Biochemist: The target is a zinc ribbon domain-containing protein from Alphaproteobacteria: MDRDASTPPAQKGGASSSAYLHPYACFRCRKSFKRASRANAVLTCPDCGGPSIGLTRKFKPPKRTDIKQWEKVEALVRHGFLFWSLGEPYPETLDQVTAFAQRHAGFIGRERAKRPDAYAQIEAALSDMSGTLK

The starting minibinder is: QRRRALRLVATIEVDSAEEPTLESVAAIVRRHLGEAEAERLERGARLQRLDPNTLLLRFRSERRTIIFFALRDGDGWRGRLFVFENPAAAAQ

Predicted structure:
Amino acid sequence: MDRDASTPPAQKGGASSSAYLHPYACFRCRKSFKRASRANAVLTCPDCGGPSIGLTRKFKPPKRTDIKQWEKVEALVRHGFLFWSLGEPYPETLDQVTAFAQRHAGFIGRERAKRPDAYAQIEAALSDMSGTLK
Amino acid sequence: QRRRALRLVATIEVDSAEEPTLESVAAIVRRHLGEAEAERLERGARLQRLDPNTLLLRFRSERRTIIFFALRDGDGWRGRLFVFENPAAAAQ
Repeated sequence: MDRDASTPPAQKGGASSSAYLHPYACFRCRKSFKRASRANAVLTCPDCGGPSIGLTRKFKPPKRTDIKQWEKVEALVRHGFLFWSLGEPYPETLDQVTAFAQRHAGFIGRERAKRPDAYAQIEAALSDMSGTLK
Repeated sequence: QRRRALRLVATIEVDSAEEPTLESVAAIVRRHLGEAEAERLERGARLQRLDPNTLLLRFRSERRTIIFFALRDGDGWRGRLFVFENPAAAAQ
């Protein structure tokens, strides 16, 4: 009757959200996985070995087969969005992303100023994926 | 298996009174990474304005990825150059 299976690392959320797992998105695989800490802005995707970008816990990944929605998410991340709660919903379609990014440029700039090392890691990871970066 | 995320190997902080230009970023790269890297950057990179207070340069060479952010800070600019090593070339 002894079942001492080791428990996976549990985030201790005594009474708060610090126990939350944080999503990481892999745009090559169109998948998300979660880790207990956001200490690394970029982690290795467990499926393909490429980069995965750390997002806020508000991120809800599209279905893997919904290619259009994954393209929209990647475009938002390339504009600097990590999917915080904003004063309006995120765009529904890819063609709305540029105008949305323009409206929130000041907020994105302030977030980059707070965490320049994290954003540099993200920009470098996006460059490594051979995206539209030149 | 090796991580495929790029490895940060240097951060160079540079403040300036004047707004950075591609030439001024290349000068930083020349000082810290040498003439050849600076010349490649000058030919292949662009310094992009993201908003009135933020500049970004992204540059990838065979061995390195370089990210430069400049943020307006009062009357001047705070620049940071991030140098990453690319993953080992396992497949081209």

All structures and changes in binding here are predictions, not measurements.

True or false: in the first trial, the binder mutation F84Y changes binding very little.

Structural biologist: False; predicted binding deteriorates sharply. F84, on the binder's fifth strand, rests against target A120, Q121 and A124. Tyrosine adds only a hydroxyl, yet no reliable binding mode emerges, suggesting that this helical surface prefers a nonpolar ring.

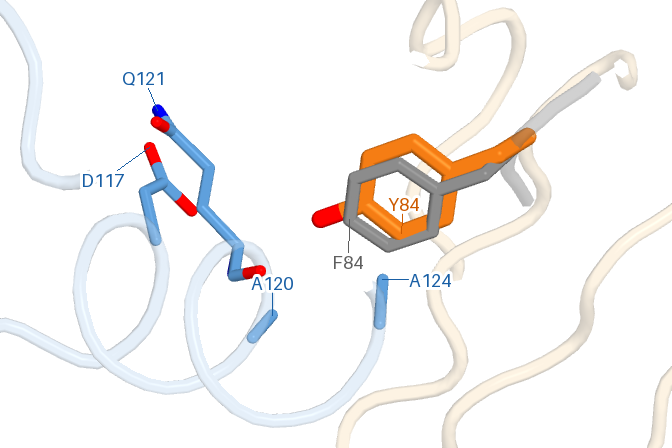
F84Y, with the old side chain gray, the new one orange, and target D117, A120, Q121 and A124 blue. Only one of the repeated predictions is pictured each time, with dashes for its possible hydrogen bonds; the text follows the consensus of the predictions, so the two can differ.

Biochemist: Would ordering R3E with I67T give me a better binder?

Structural biologist: No, a far worse one is predicted, with no dependable placement. Binder loop residue R3 only grazes target T44, whereas I67, on strand four, covers target A120, E123 and A124. Losing that hydrophobic cover is the likelier cause, though neither mutation is isolated.

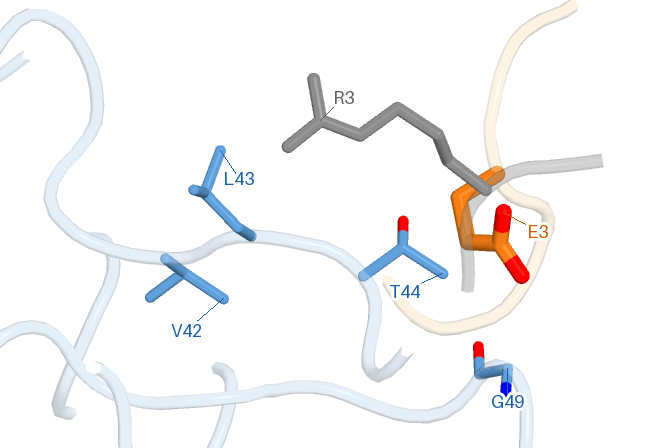
R3E beside target V42, L43, T44 and G49.

Biochemist: Does R58K with I67Y improve binding, or is it a liability?

Structural biologist: It's a serious predicted liability, leaving the complex uncertain. R58, on strand three, touches target L133 and forms a salt bridge with target E123. Lysine keeps the charge with less reach, while tyrosine may crowd the helix.

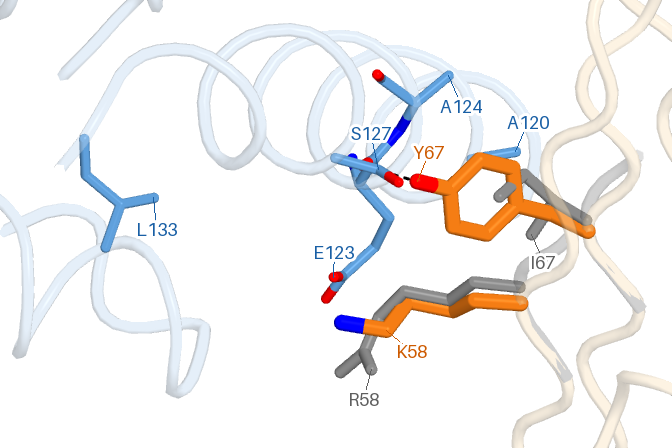
R58K and I67Y near target A120, E123, A124 and L133.

Biochemist: What is the expected affinity change for I67V with F82L?

Structural biologist: A large decrease, with no convincing docking. F82, on strand five, lies over target P116, D117 and A120. Both replacements stay hydrophobic but shrink, perhaps leaving gaps that the target's small alanines cannot fill.

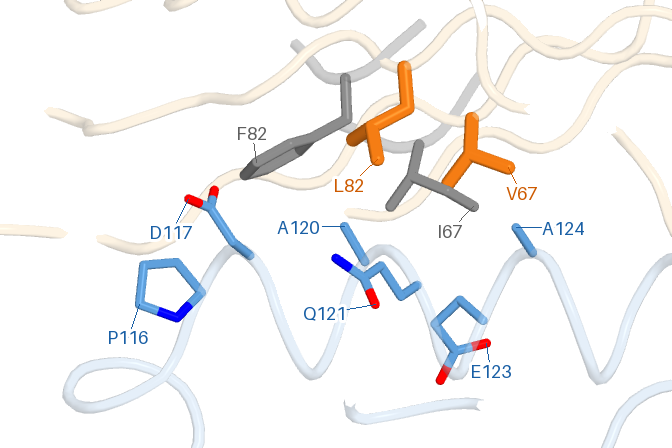
I67V and F82L facing target P116, D117, A120, E123 and A124.

Biochemist: Tell me whether A5I with R80K gains or loses affinity.

Structural biologist: It gains predicted affinity and becomes the baseline. In the binder's loop, A5 hardly reaches target V42 and T44, while isoleucine settles against nonpolar V42 and P51. On strand five, K80 keeps arginine's contact with target P116 and adds a salt bridge to D117. Either could help, although binder R58 leaves target L133.

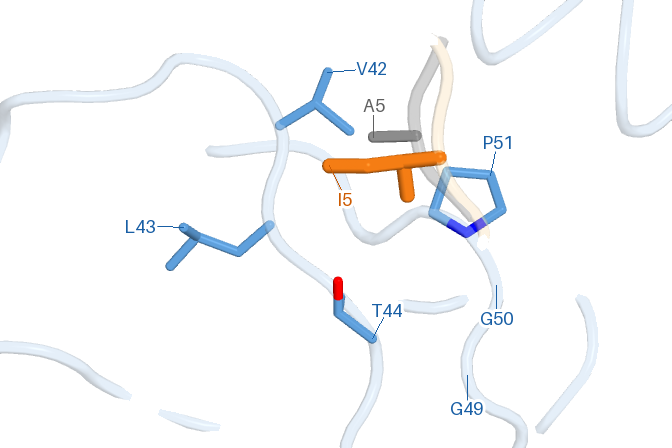
A5I beside target V42, T44 and P51.

Biochemist: True or false: against this baseline, R4V with I67V changes binding very little.

Structural biologist: False; modelled binding weakens. Binder loop position 4 loses its contact with target G49, while V67 keeps isoleucine's partners, possibly less snugly. Elsewhere, binder L6 leaves target D128 and binder R60 picks up target L133.

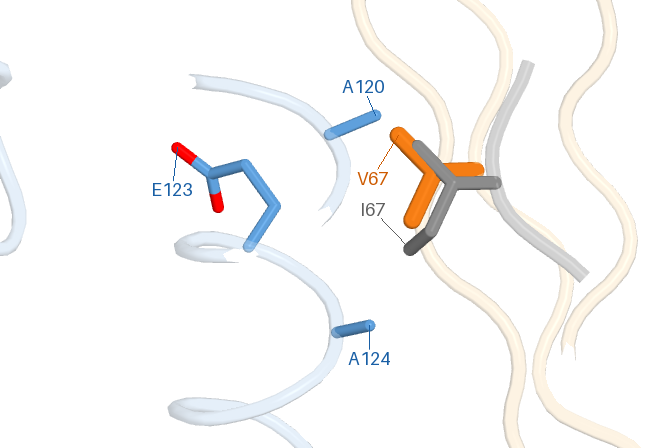
I67V opposite target A120, E123 and A124.

Biochemist: Would I get a better binder by ordering I67V with F82K?

Structural biologist: No, a much worse one is expected, without a trustworthy pose. Lysine might seem suited to target D117, but it probably cannot replace the ring's broad coverage of target P116 and A120. The smaller V67 may contribute too.

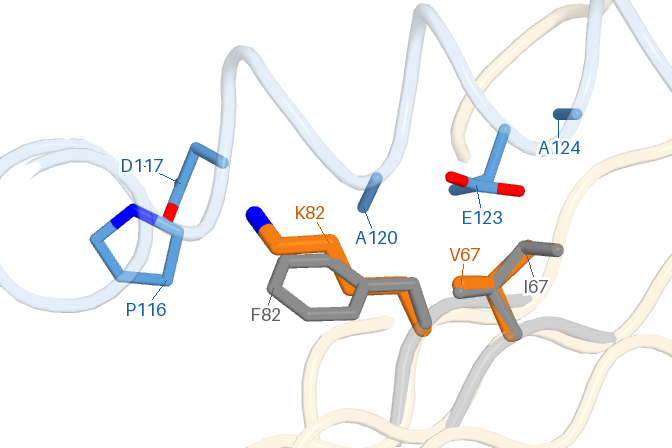
I67V and F82K, overlaid on the earlier pose, with target P116, D117, A120 and A124.

Biochemist: Is I5A with D51A an improvement or a liability?

Structural biologist: A major liability in the prediction. Binder position 5 lets go of target V42 and P51. On strand two, D51 only skims target A105 and G109; alanine sits against A105, but the binder shifts. Losing the loop's hydrophobic anchor may be partly responsible.

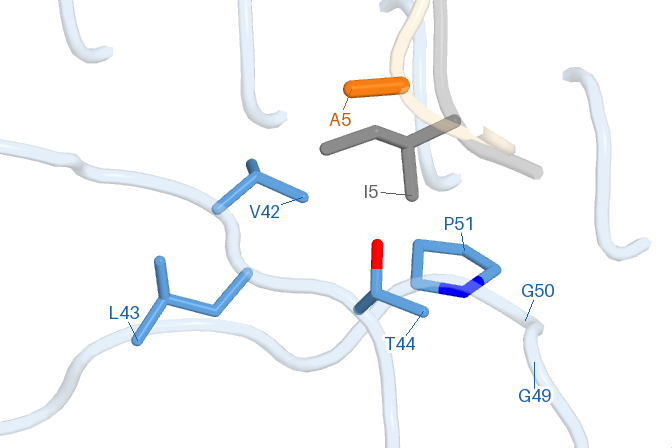
I5A near target V42, T44 and P51.

Biochemist: What affinity change should I expect from F84Q?

Structural biologist: A steep predicted decrease, with no well-defined complex. Flexible, polar glutamine is presumably a poor substitute for a flat ring over target A120, Q121 and A124.

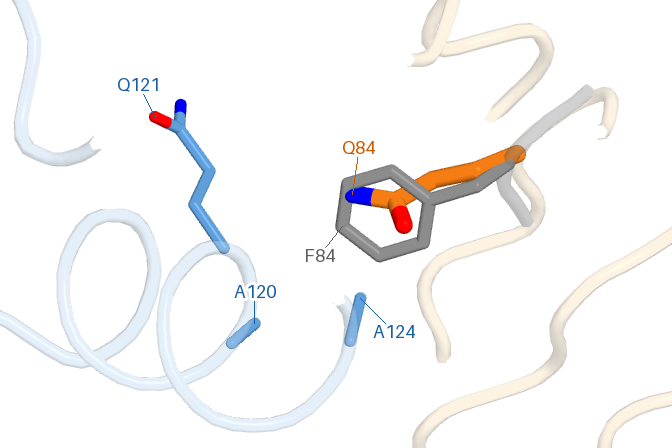
F84Q, overlaid on the earlier pose, with target A120, Q121 and A124.

Biochemist: Does I5V with L56H gain or lose affinity?

Structural biologist: It loses heavily in the model. The shorter V5 keeps target P51 but misses V42. On strand three, H56 retains leucine's contact with target E123 and adds a hydrogen bond. Binder F69 and P87 gain target P116 and D128 respectively, but binder L50 loses target R112. The lost packing may outweigh these additions.

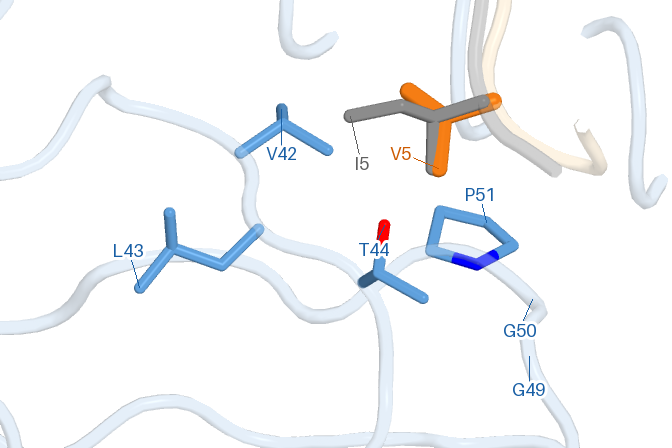
I5V alongside target V42, T44 and P51.

Biochemist: True or false: F84Y, now on the current baseline, makes little difference.

Structural biologist: False; computed binding is again far worse. Y84 hydrogen-bonds to the backbone of target Q121 and still meets A124, but loses phenylalanine's packing against A120 and Q121. The bond apparently cannot repay that loss.

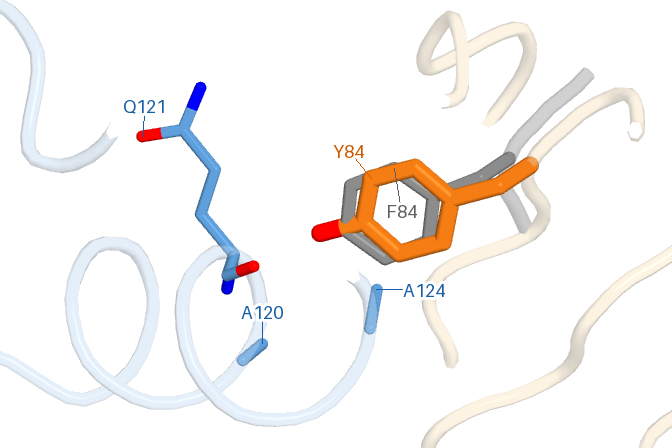
F84Y against target A120, Q121 and A124.

Biochemist: Would ordering R58E improve on what I have?

Structural biologist: No, it's predicted to bind far worse, with no credible pose. The salt bridge to target E123 gives way to neighbouring negative charges, which probably repel.

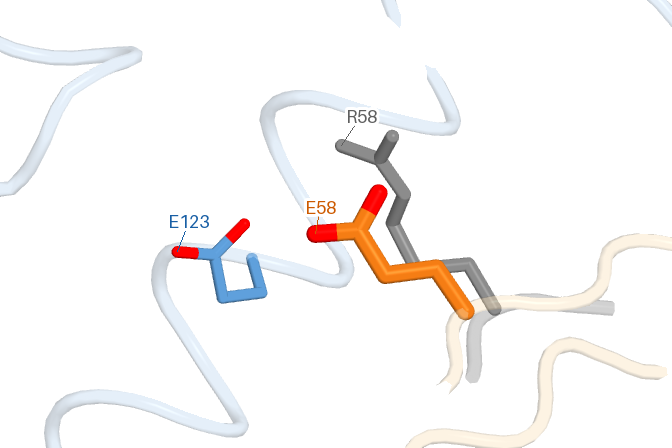
R58E next to target E123.

Biochemist: Does R2V with K80E help binding or hurt it?

Structural biologist: It hurts predicted binding badly. Binder loop position 2 loses only a faint touch on target T44. E80 still meets target P116, but the salt bridge to D117 disappears, making charge reversal the stronger suspect.

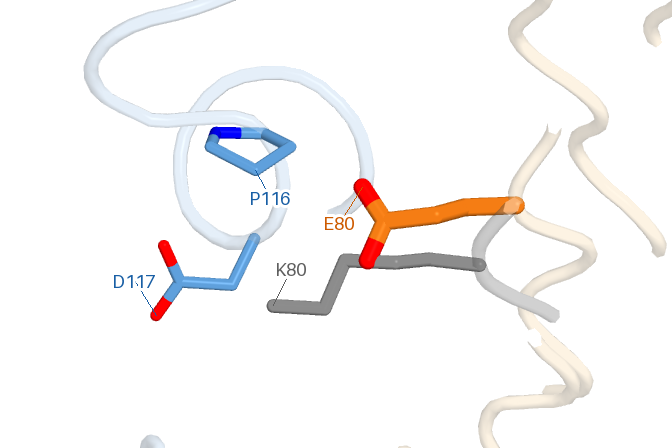
K80E beside target P116 and D117.

Biochemist: How is affinity expected to change for I5M with L71M?

Structural biologist: It is expected to decrease. M5 keeps target V42 and P51 and adds L43 and T44, while M71, on strand four, meets target A113 as leucine does. However, binder F69 trades target Y119 and A120 for P116, so poorer central packing may offset the loop's wider reach.

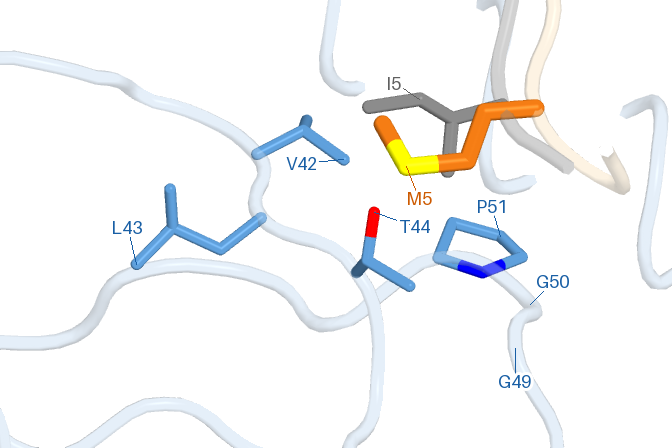
I5M among target V42, L43, T44 and P51.

Biochemist: Tell me whether affinity rises or falls for T65L with I67F.

Structural biologist: Predicted affinity falls sharply, and the binder's placement becomes uncertain. T65 and I67 both contact target A124 from strand four; enlarging them together may hold the sheet away from the helix.

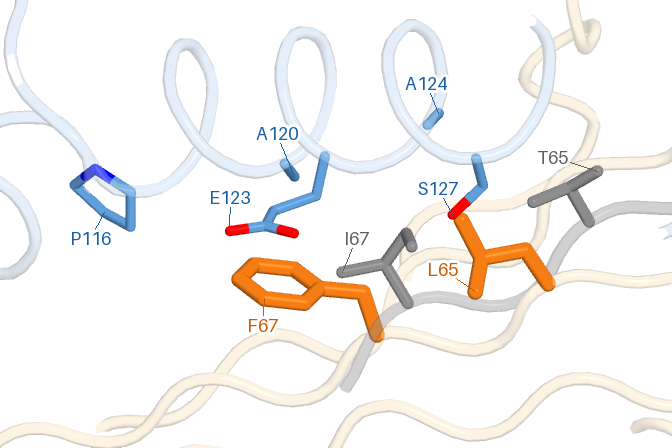
T65L and I67F facing target A120, E123, A124 and S127.

Biochemist: True or false: L56M with L71H leaves binding about the same.

Structural biologist: False; predicted binding improves, and both join the baseline. M56 lies against target E123 as leucine does, while H71 keeps target A113 and adds R112. Histidine's ring may suit that partly polar spot, or flexible methionine may fit better; the trial doesn't separate them.

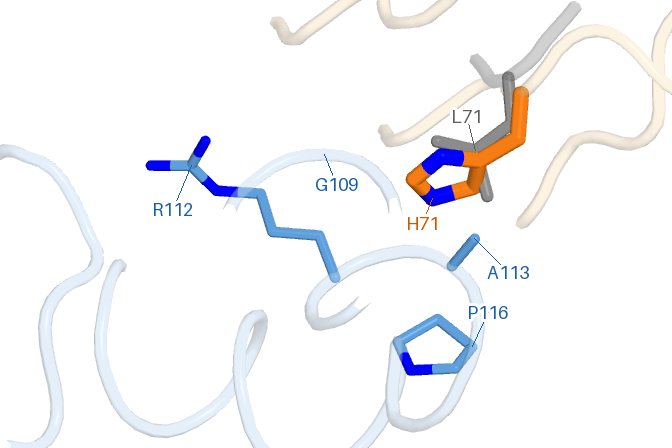
L71H near target G109, R112, A113 and P116.

Biochemist: Would ordering L6P give me a better binder?

Structural biologist: Yes, a better one is predicted, so it is kept. In the binder's loop, L6 contacts target A124 and D128, whereas proline nestles against A124 and A125. Binder F69 loses target E123. Proline's compact ring may suit the alanines and stiffen the loop.

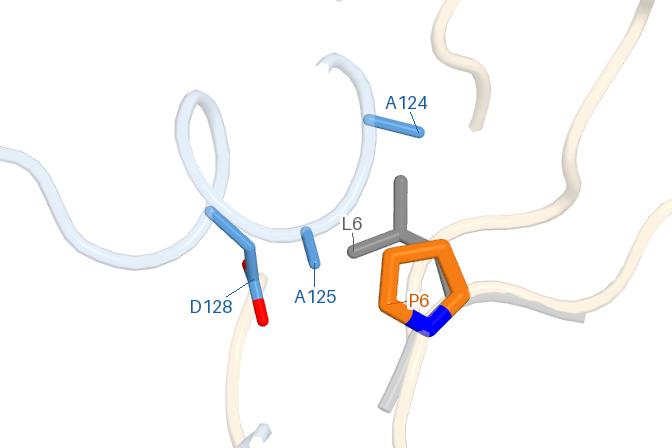
L6P beside target A124, A125 and D128.

Biochemist: Which design is best overall?

Structural biologist: The one carrying A5I, L6P, L56M, L71H and R80K, predicted to bind far better than the start: QRRRIPRLVATIEVDSAEEPTLESVAAIVRRHLGEAEAERLERGARLQRLDPNTLMLRFRSERRTIIFFAHRDGDGWRGKLFVFENPAAAAQ

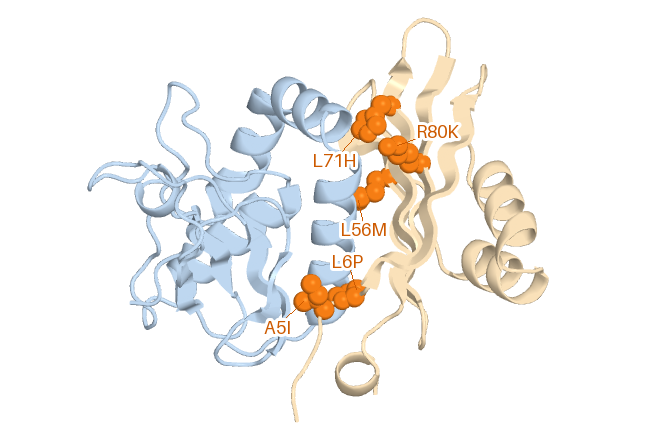
The final complex, with the target pale blue, the binder pale orange, and side chains that differ from the start as orange spheres.

Biochemist: What does this target want from a binder?

Structural biologist: The predictions favor closely fitted hydrophobic side chains over target A120 and A124, supplied by binder I67, F69, F82 and F84, with small T65 alongside. Around them, they favor positive charges: binder K80, R58 and R60 pair with target D117, E123 and D128 respectively.

In the binder's loop, they favor proline at 6 and isoleucine at 5, the latter reaching target V42 and P51. Binder M56 and H71 also belong to the best combination, although only P6 shows its benefit as a single mutation.

Avoid polar replacements at binder position 84 and negative charge at 58, and probably at 80. Replacing I67 or F82 also looks risky, though that evidence comes from paired mutations. An extra hydrogen bond appears to be a poor trade here when existing packing is lost.